# Exploring a minibinder for an ArsR family regulator

Our target is an ArsR family transcriptional regulator: MGTEAVADLDLALRALADGNRRSILRSIRSDPQPVGAIAEQLGLSQQTTSHHLGVLRKAGLVTGTREGTRHLFAVDTDGLAAVRSYLDGFWPGKLADLKTAIESNEARDHG

We start from this minibinder: SPDEEEKEARARLLTRIGRPLTTLLGIVETLLEIFTAHGDKNTGGLARQADEIREIIALINRILAAQ

Predicted complex (target, then binder):
């Protein structure tokens, strides 16, 4: 589990880069939902939505459960927490440094 | 002229930086929304990251608009 979660972080970041996949995660943020409901909320085909859910599942960002003959999809908070931890551990101060570098370049152009 | 070439090169660089920042903002905002919905009270780091990214995007847009 831990080793697989670390190995899947790159896959998770790639999955999150797509705006439709982020919208899917938002639509199921609170409650599990079947593919048809997700597709309707987003204005996507069921086929496209099912494909995106497959990518998210492989990336460890959603889980599937069965309720009778239907599959419900929910966010996987463990996978999302791994991404959060990576961002929190990677970026202390770096965004501020980037802003400062941009500001310094602007000042040279005007000064 | 050298000055115009430098401004054009800077505009291209800032545009290239702006795209991944917009994606990063989307990712951070998505995480913030999900963890908030799950009752996580320790989302201050995500909220701070989102604010910082928004400030940088706004700075880039201001510079590009002044061109």
């Amino acid at each position: 589990m831990g080793t697989e979660a670390v190995a899947d972080l790159d896959l998770a970041l790639r999955a999150l880069a797509d705006g439709n996949r982020r919208s899917i995660l938002r639509s199921i943020r609170s409650d599990p939902q079947p593919v048809g409901a997700i597709a309707e909320q987003l204005g996507l085909s069921q086929q496209t939505t099912s494909h995106h859910l497959g990518v998210l599942r492989k990336a460890g960002l959603v889980t599937g459960t069965r309720e009778g003959t239907r599959h419900l999809f929910a966010v996987d908070t463990d996978g999302l927490a791994a991404v959060r931890s990576y961002l929190d551990g990677f970026w202390p101060g770096k965004l501020a440094d980037l802003k400062t570098a941009i500001e310094s370049n602007e000042a040279r152009d005007h000064g | 002229s050298p000055d115009e070439e430098e401004k054009e090169a800077r505009a291209r660089l800032l545009t290239r930086i702006g795209r991944p920042l917009t994606t990063l903002l989307g990712i951070v905002e998505t995480l913030l929304e999900i963890f908030t919905a799950h009752g996580d009270k320790n989302t201050g780091g995500l909220a701070r990251q989102a604010d910082e990214i928004r400030e940088i995007i706004a700075l880039i847009n201001r510079i590009l608009a002044a061109q």

Every structure and binding outcome here is a computer prediction, and none has been measured.

## 1. L31R and I56P

We begin with two hydrophobic binder residues. L31R replaces a leucine lying against the target's Leu80 and Arg84, and I56P an isoleucine touching its Leu95, Leu98 and Lys99.

The modelled interaction gets much weaker, so the starting sequence remains our working design. The new arginine sits beside the target's Arg84, positive against positive, while the proline only grazes Leu95. Repulsion, lost packing and proline's disruption of a helix could all contribute.

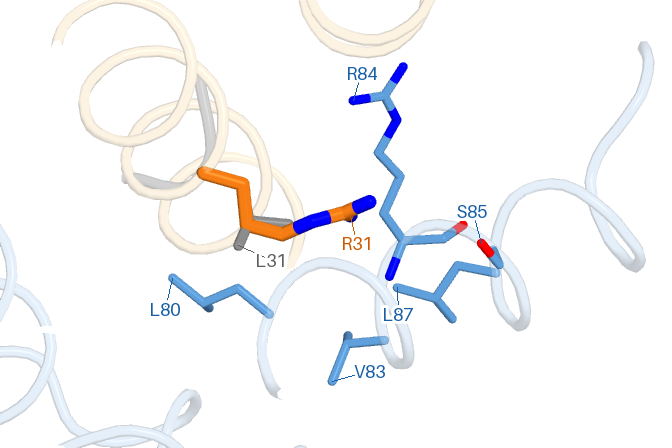
L31R near target Leu80 and Arg84, with the old side chain in gray, the new in orange and target residues in blue. Dashes in these pictures mark polar contacts in a single prediction; the description keeps to bonds found in a majority of the models.

## 2. L24F and L46K

Next, L24F changes a leucine touching the target's Trp91, and L46K one resting on its Arg84.

Again the predicted interaction is far weaker. The phenylalanine reaches target Leu87 as well as Trp91, but the lysine brings positive charge close to Arg84, which loses its hydrogen bond to the backbone of binder Asn42. Repulsion is a plausible cause, though we cannot separate the mutations.

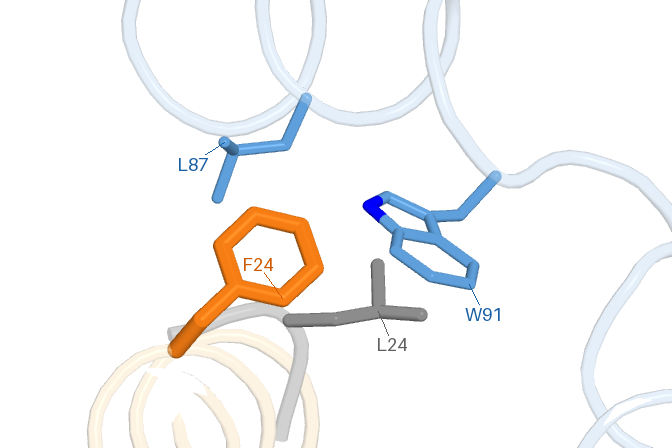
L24F beside target Leu87 and Trp91, with the old binder laid onto the new pose.

## 3. T23D and L24K

T23D puts an acid where threonine meets the target's Ala17, and L24K a base where leucine meets its Trp91.

The modelled interaction is essentially unchanged, and we keep neither. The aspartate only brushes target Ala17 and Arg22. The lysine still lies against Trp91, probably because its long hydrocarbon stem can stand in for leucine.

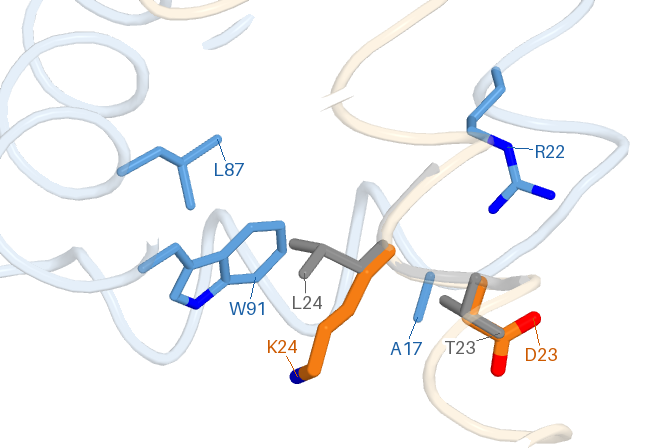
T23D and L24K with target Ala17, Arg22, Leu87 and Trp91.

## 4. I53T and E55L

On the binder's second helix, I53T shrinks a residue touching target Leu95, and E55L replaces a glutamate salt-bridged to target Lys99.

Predicted binding holds level, so the working design stays. The threonine hardly reaches Leu95, and the leucine finds no lasting partner. Neither original contact seems essential.

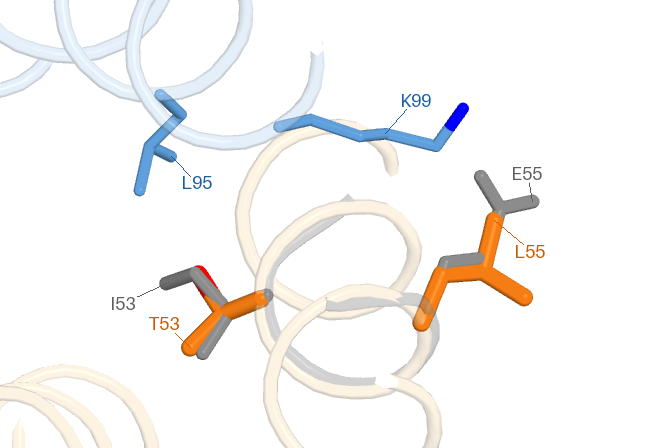
I53T and E55L near target Leu95 and Lys99.

## 5. L24K and E52Q

L24K again replaces the leucine on target Trp91, now alongside E52Q, at a glutamate touching target Leu95.

The modelled interaction gets stronger, and this mutant becomes the working design. The lysine keeps Trp91. The glutamine keeps Leu95, adds contact with target Pro92 and hydrogen-bonds to its backbone. An amide can donate that bond where a carboxylate cannot, making E52Q the likelier contributor, although it is not tested alone. Nearby, binder Val28 also meets Trp91.

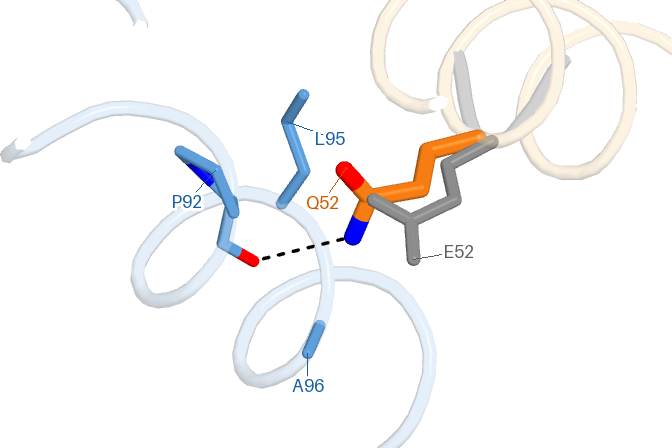
E52Q with target Pro92, Leu95 and Ala96.

## 6. E4P and T22E

E4P and T22E alter two first-helix residues that make no sustained contact with the target.

We see no real change in predicted strength, and move on without them. Neither new residue engages the target. The proline may be tolerated because it falls near the start of the helix, where its missing backbone hydrogen matters less.

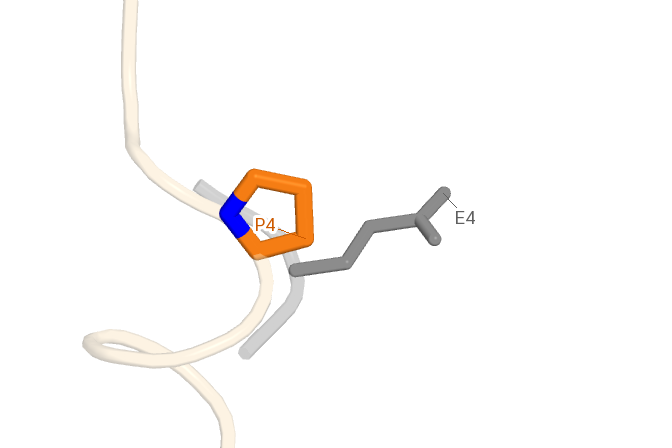
E4P, with no target residue close enough to draw.

## 7. R10K, F35L, Q49I and E55D

R10K replaces an arginine paired with target Asp109, and F35L a phenylalanine on target Leu80, Ala81 and Arg84. Q49I changes a glutamine that touches target Leu87 and Pro92 and hydrogen-bonds to Asp88. E55D shortens a glutamate that now only skims target Lys99.

Together they strengthen the modelled interaction, and we carry all four forward. The lysine bridges to both Glu106 and Asp109 of the target, while the leucine and aspartate keep their predecessors' contacts. The isoleucine gives up the hydrogen bond and lies against target Leu87, Trp91 and Pro92, a nonpolar patch that should suit it. Binder Glu33 also gains a salt bridge to target Arg29. No single mutation can take the credit.

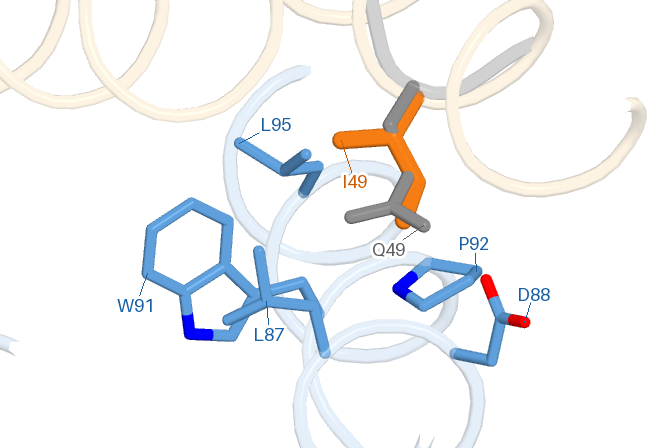
Q49I among target Leu87, Asp88, Trp91 and Pro92.

## 8. I27M, N42H, Q52L and D55E

I27M changes an isoleucine on target Leu16, and N42H the loop asparagine that holds target Arg84. Q52L replaces the glutamine bonded to target Pro92, and D55E lengthens the acid near target Lys99.

The predicted interaction comes out about even, so we adopt nothing. The methionine adds target Leu13, Ala17 and Trp91, and the glutamate bridges to Lys99, but the hydrogen bonds from binder positions 42 and 52 disappear. Gains and losses may cancel.

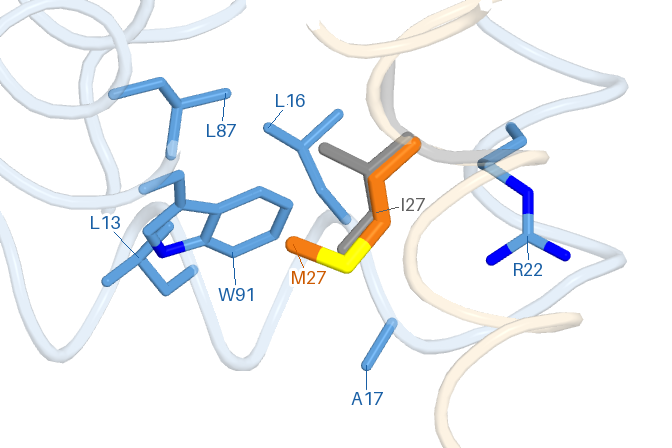
I27M with target Leu13, Leu16, Ala17 and Trp91.

## 9. L35F and N61D

L35F restores phenylalanine where leucine touches target Leu80, Ala81 and Arg84. N61D changes a residue with no steady partner on the target.

Modelled binding stays where it is, as does the working design. The ring touches the same target residues, and the aspartate touches none. This site appears to accept either hydrophobic side chain.

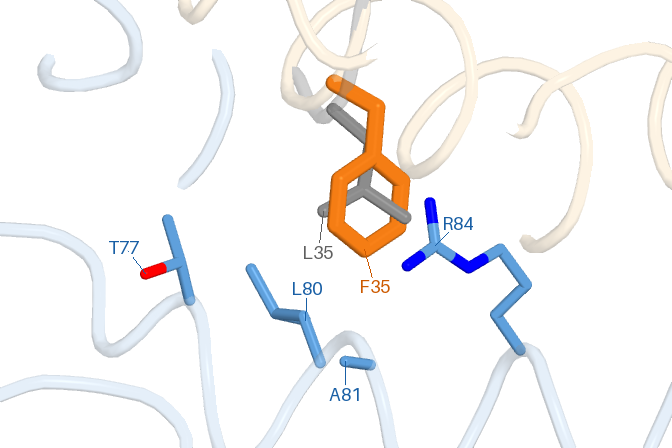
L35F beside target Thr77, Leu80, Ala81 and Arg84.

## 10. L35F and L46A

Now L35F, on that same patch, comes with L46A, which trims the leucine resting on target Arg84.

Once more the modelled interaction is comparable, and we keep both leucines. The phenylalanine makes its familiar contacts, while the alanine leaves Arg84 and just grazes target Asp88. So packing by binder Leu46 looks dispensable, which suggests that any harm from L46K came from its charge.

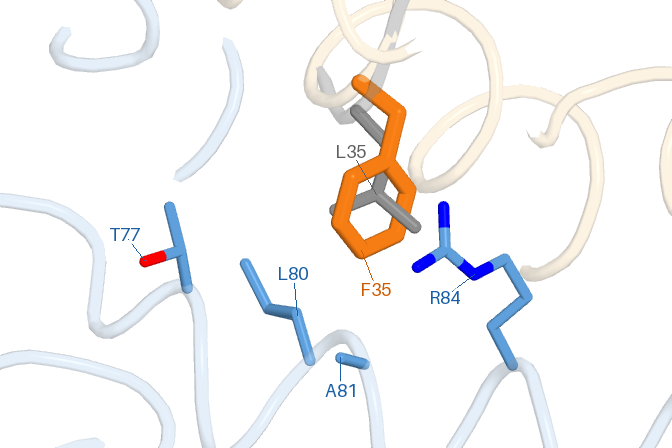
L35F facing target Leu80, Ala81 and Arg84.

## 11. K24H and N42G

K24H replaces the lysine on target Trp91. N42G removes a side chain touching target Arg84, at a residue whose backbone also bonds to that arginine.

Here the modelled interaction gets weaker, and we drop the mutant. The histidine still touches Trp91, and the glycine keeps the backbone bond but loses the packing. A more flexible loop or a poorer fit for histidine might be responsible, but the contacts don't settle it.

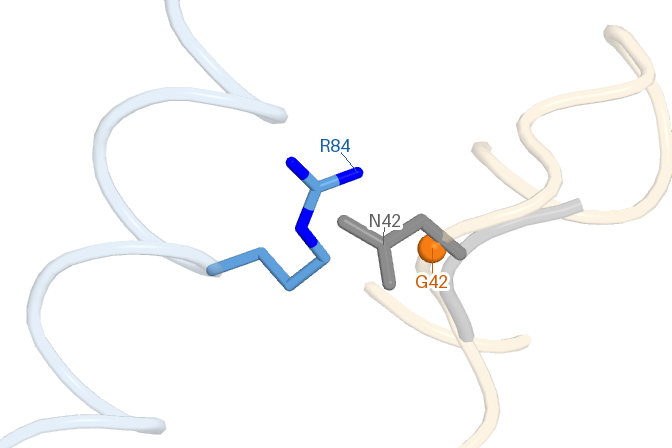
N42G next to target Arg84.

## 12. G18R and P20S

G18R and P20S replace a glycine and a proline within the binder's first helix, neither in regular contact with the target.

The result is a stronger predicted interaction, and both join the working design. The new residues make no steady target contact either, so contacts don't explain the gain. Glycine and proline both tend to destabilize the middle of a helix, and replacing them may steady this one.

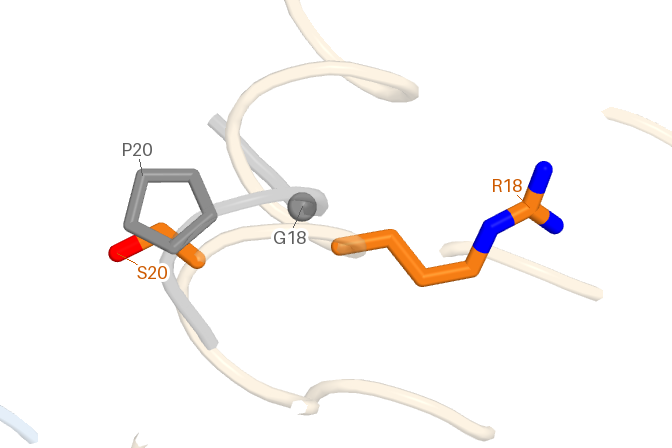
G18R and P20S, with no target residue near enough to show.

## 13. D40E and N42M

In the binder's loop, D40E lengthens an aspartate salt-bridged to target Arg84, and N42M replaces the asparagine holding the same arginine.

Predicted strength is much the same, and the working design stands. The glutamate preserves the salt bridge, while the methionine loses the backbone bond and only brushes target Arg84 and Asp88. That bond seems optional, at least with an acid nearby.

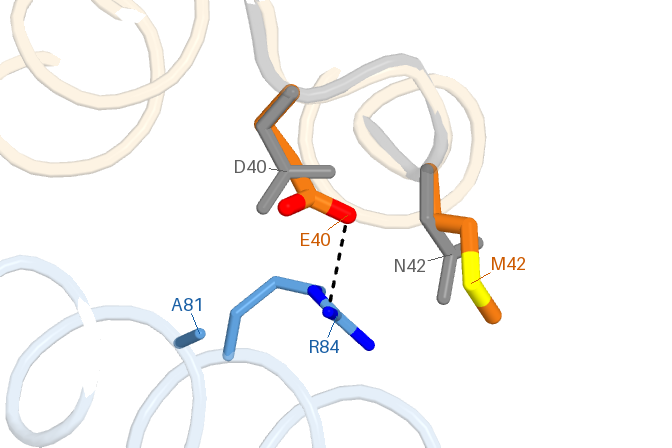
D40E and N42M near target Ala81 and Arg84.

## 14. L35Y and I53F

L35Y puts tyrosine in place of the leucine on target Leu80, Ala81 and Arg84. I53F enlarges the isoleucine touching target Leu95.

The modelled interaction weakens sharply, so neither stays. Yet the tyrosine hydrogen-bonds to the backbone of Ala81, and the phenylalanine adds target Trp91. Binder Glu33 loses target Arg29, but that also happens harmlessly in mutants 9 and 10. The contacts leave this unexplained, though a partly buried hydroxyl or crowding is conceivable.

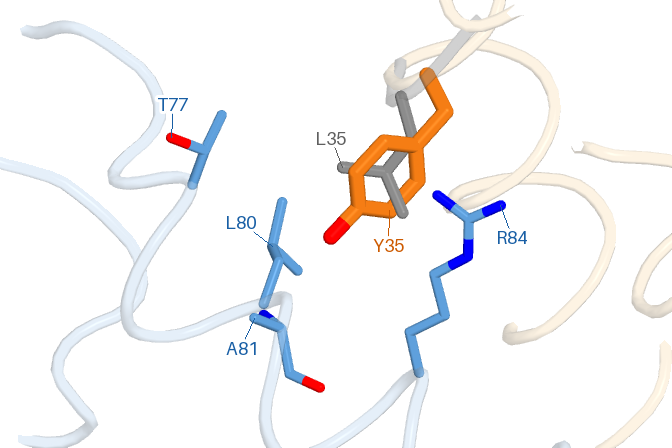
L35Y with target Thr77, Leu80, Ala81 and Arg84.

## 15. I27L, T30A, L35R and I56A

I27L changes the isoleucine on target Leu16, and T30A a threonine that touches target Arg22 and Leu25 and hydrogen-bonds to Arg26. L35R replaces the leucine by target Leu80 and Arg84, and I56A the isoleucine on target Leu95, Leu98 and Lys99.

Predicted binding is far weaker, and we discard the mutant. It cannot be placed reliably on the target, so we have no new contacts to read. Trimming two interface residues while bringing positive charge toward Arg84 probably costs too much.

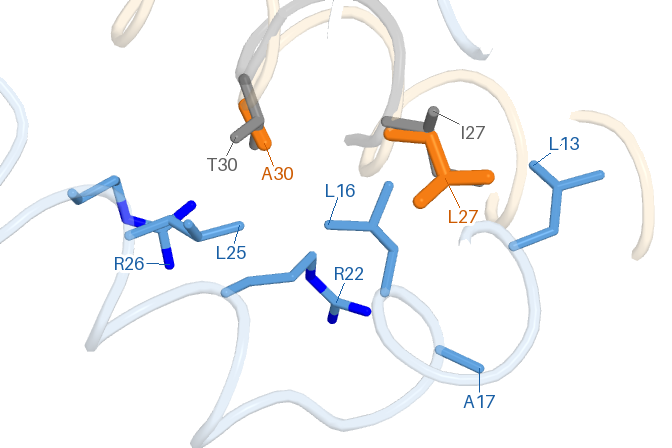
I27L and T30A with target Leu16, Arg22, Leu25 and Arg26.

## 16. K24Q, N42D, L46R and I53V

K24Q changes the lysine on target Trp91, and I53V the isoleucine on target Leu95. N42D and L46R replace two residues touching target Arg84.

This mutant's modelled interaction is much weaker, and we leave it behind. The glutamine and valine keep their partners, and the aspartate forms a salt bridge with Arg84. But the new arginine lies against Arg84 too, so repulsion is again our leading suspect.

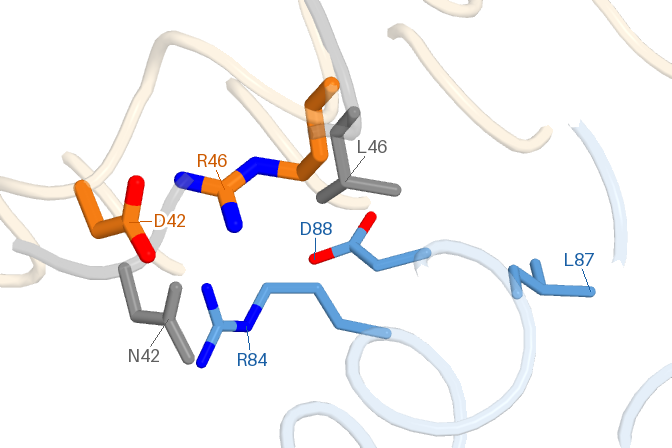
L46R and N42D near target Arg84, Leu87 and Asp88.

## 17. L46R and I49K

L46R replaces the leucine on target Arg84, and I49K the isoleucine on target Leu87, Trp91 and Pro92.

The predicted interaction falls steeply, and the working design stays. No trustworthy bound arrangement emerges. We can only infer that positive charges beside Arg84 and on the nonpolar patch suit this surface poorly.

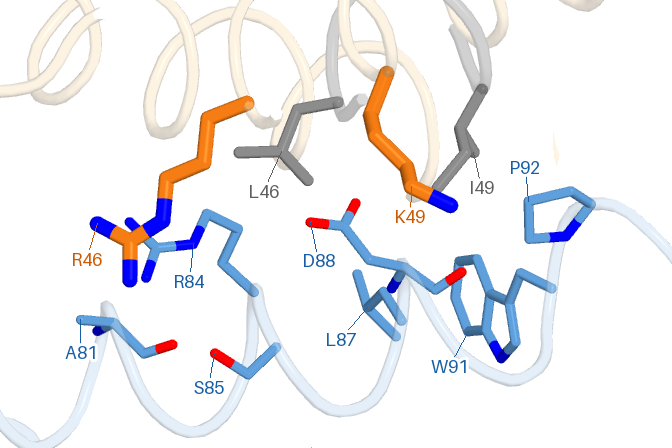
I49K and L46R near target Arg84, Leu87, Trp91 and Pro92, with the mutant laid onto the earlier design's pose.

## What this target wants

The best design is mutant 12, carrying R10K, G18R, P20S, L24K, F35L, Q49I, E52Q and E55D. Its interface is confidently predicted, and its modelled interaction is much stronger than at the start.

Here is its sequence: SPDEEEKEAKARLLTRIRRSLTTKLGIVETLLEILTAHGDKNTGGLARIADQIRDIIALINRILAAQ

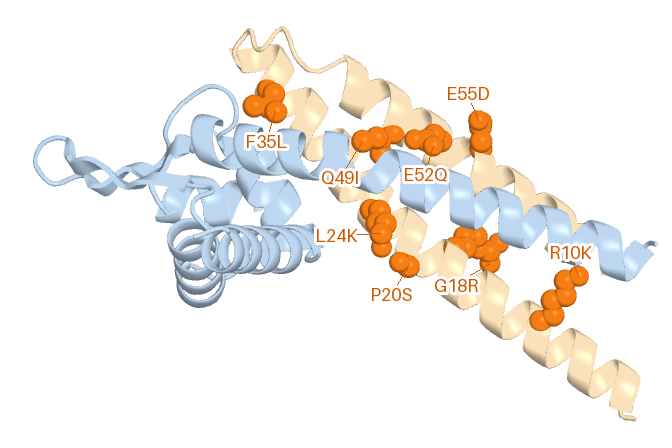
The final complex, with the target pale blue, the binder pale orange and side chains that differ from the start as orange spheres.

The predictions favor a hydrophobic face spanning both binder helices. On the first, Ile27, Leu31, Ile34 and Leu35 cover the target's Leu16, Leu25, Val75 and Leu80, with phenylalanine also accepted at position 35. On the second, Ile49, Ile53, Ile56, Leu59 and Ile60 follow the target from Leu87 to Ile102. Binder position 24 can meet target Trp91 with lysine or leucine.

Around that face, the favored design offers complementary polar groups. Binder Lys10 pairs with target Glu106 and Asp109, and the binder's acids Glu33 and Asp40 with target Arg29 and Arg84. Binder Thr30 hydrogen-bonds to target Arg26, and binder Gln52 to the backbone of target Pro92.

Above all, the predictions favor keeping positive charge away from target Arg84: every mutant with lysine or arginine at binder position 31, 35 or 46 fares far worse, though each carries other mutations too. More tentatively, they favor keeping a large hydrophobic residue at binder position 56, avoiding the combination of Tyr35 and Phe53, and leaving glycine and proline out of helix positions 18 and 20.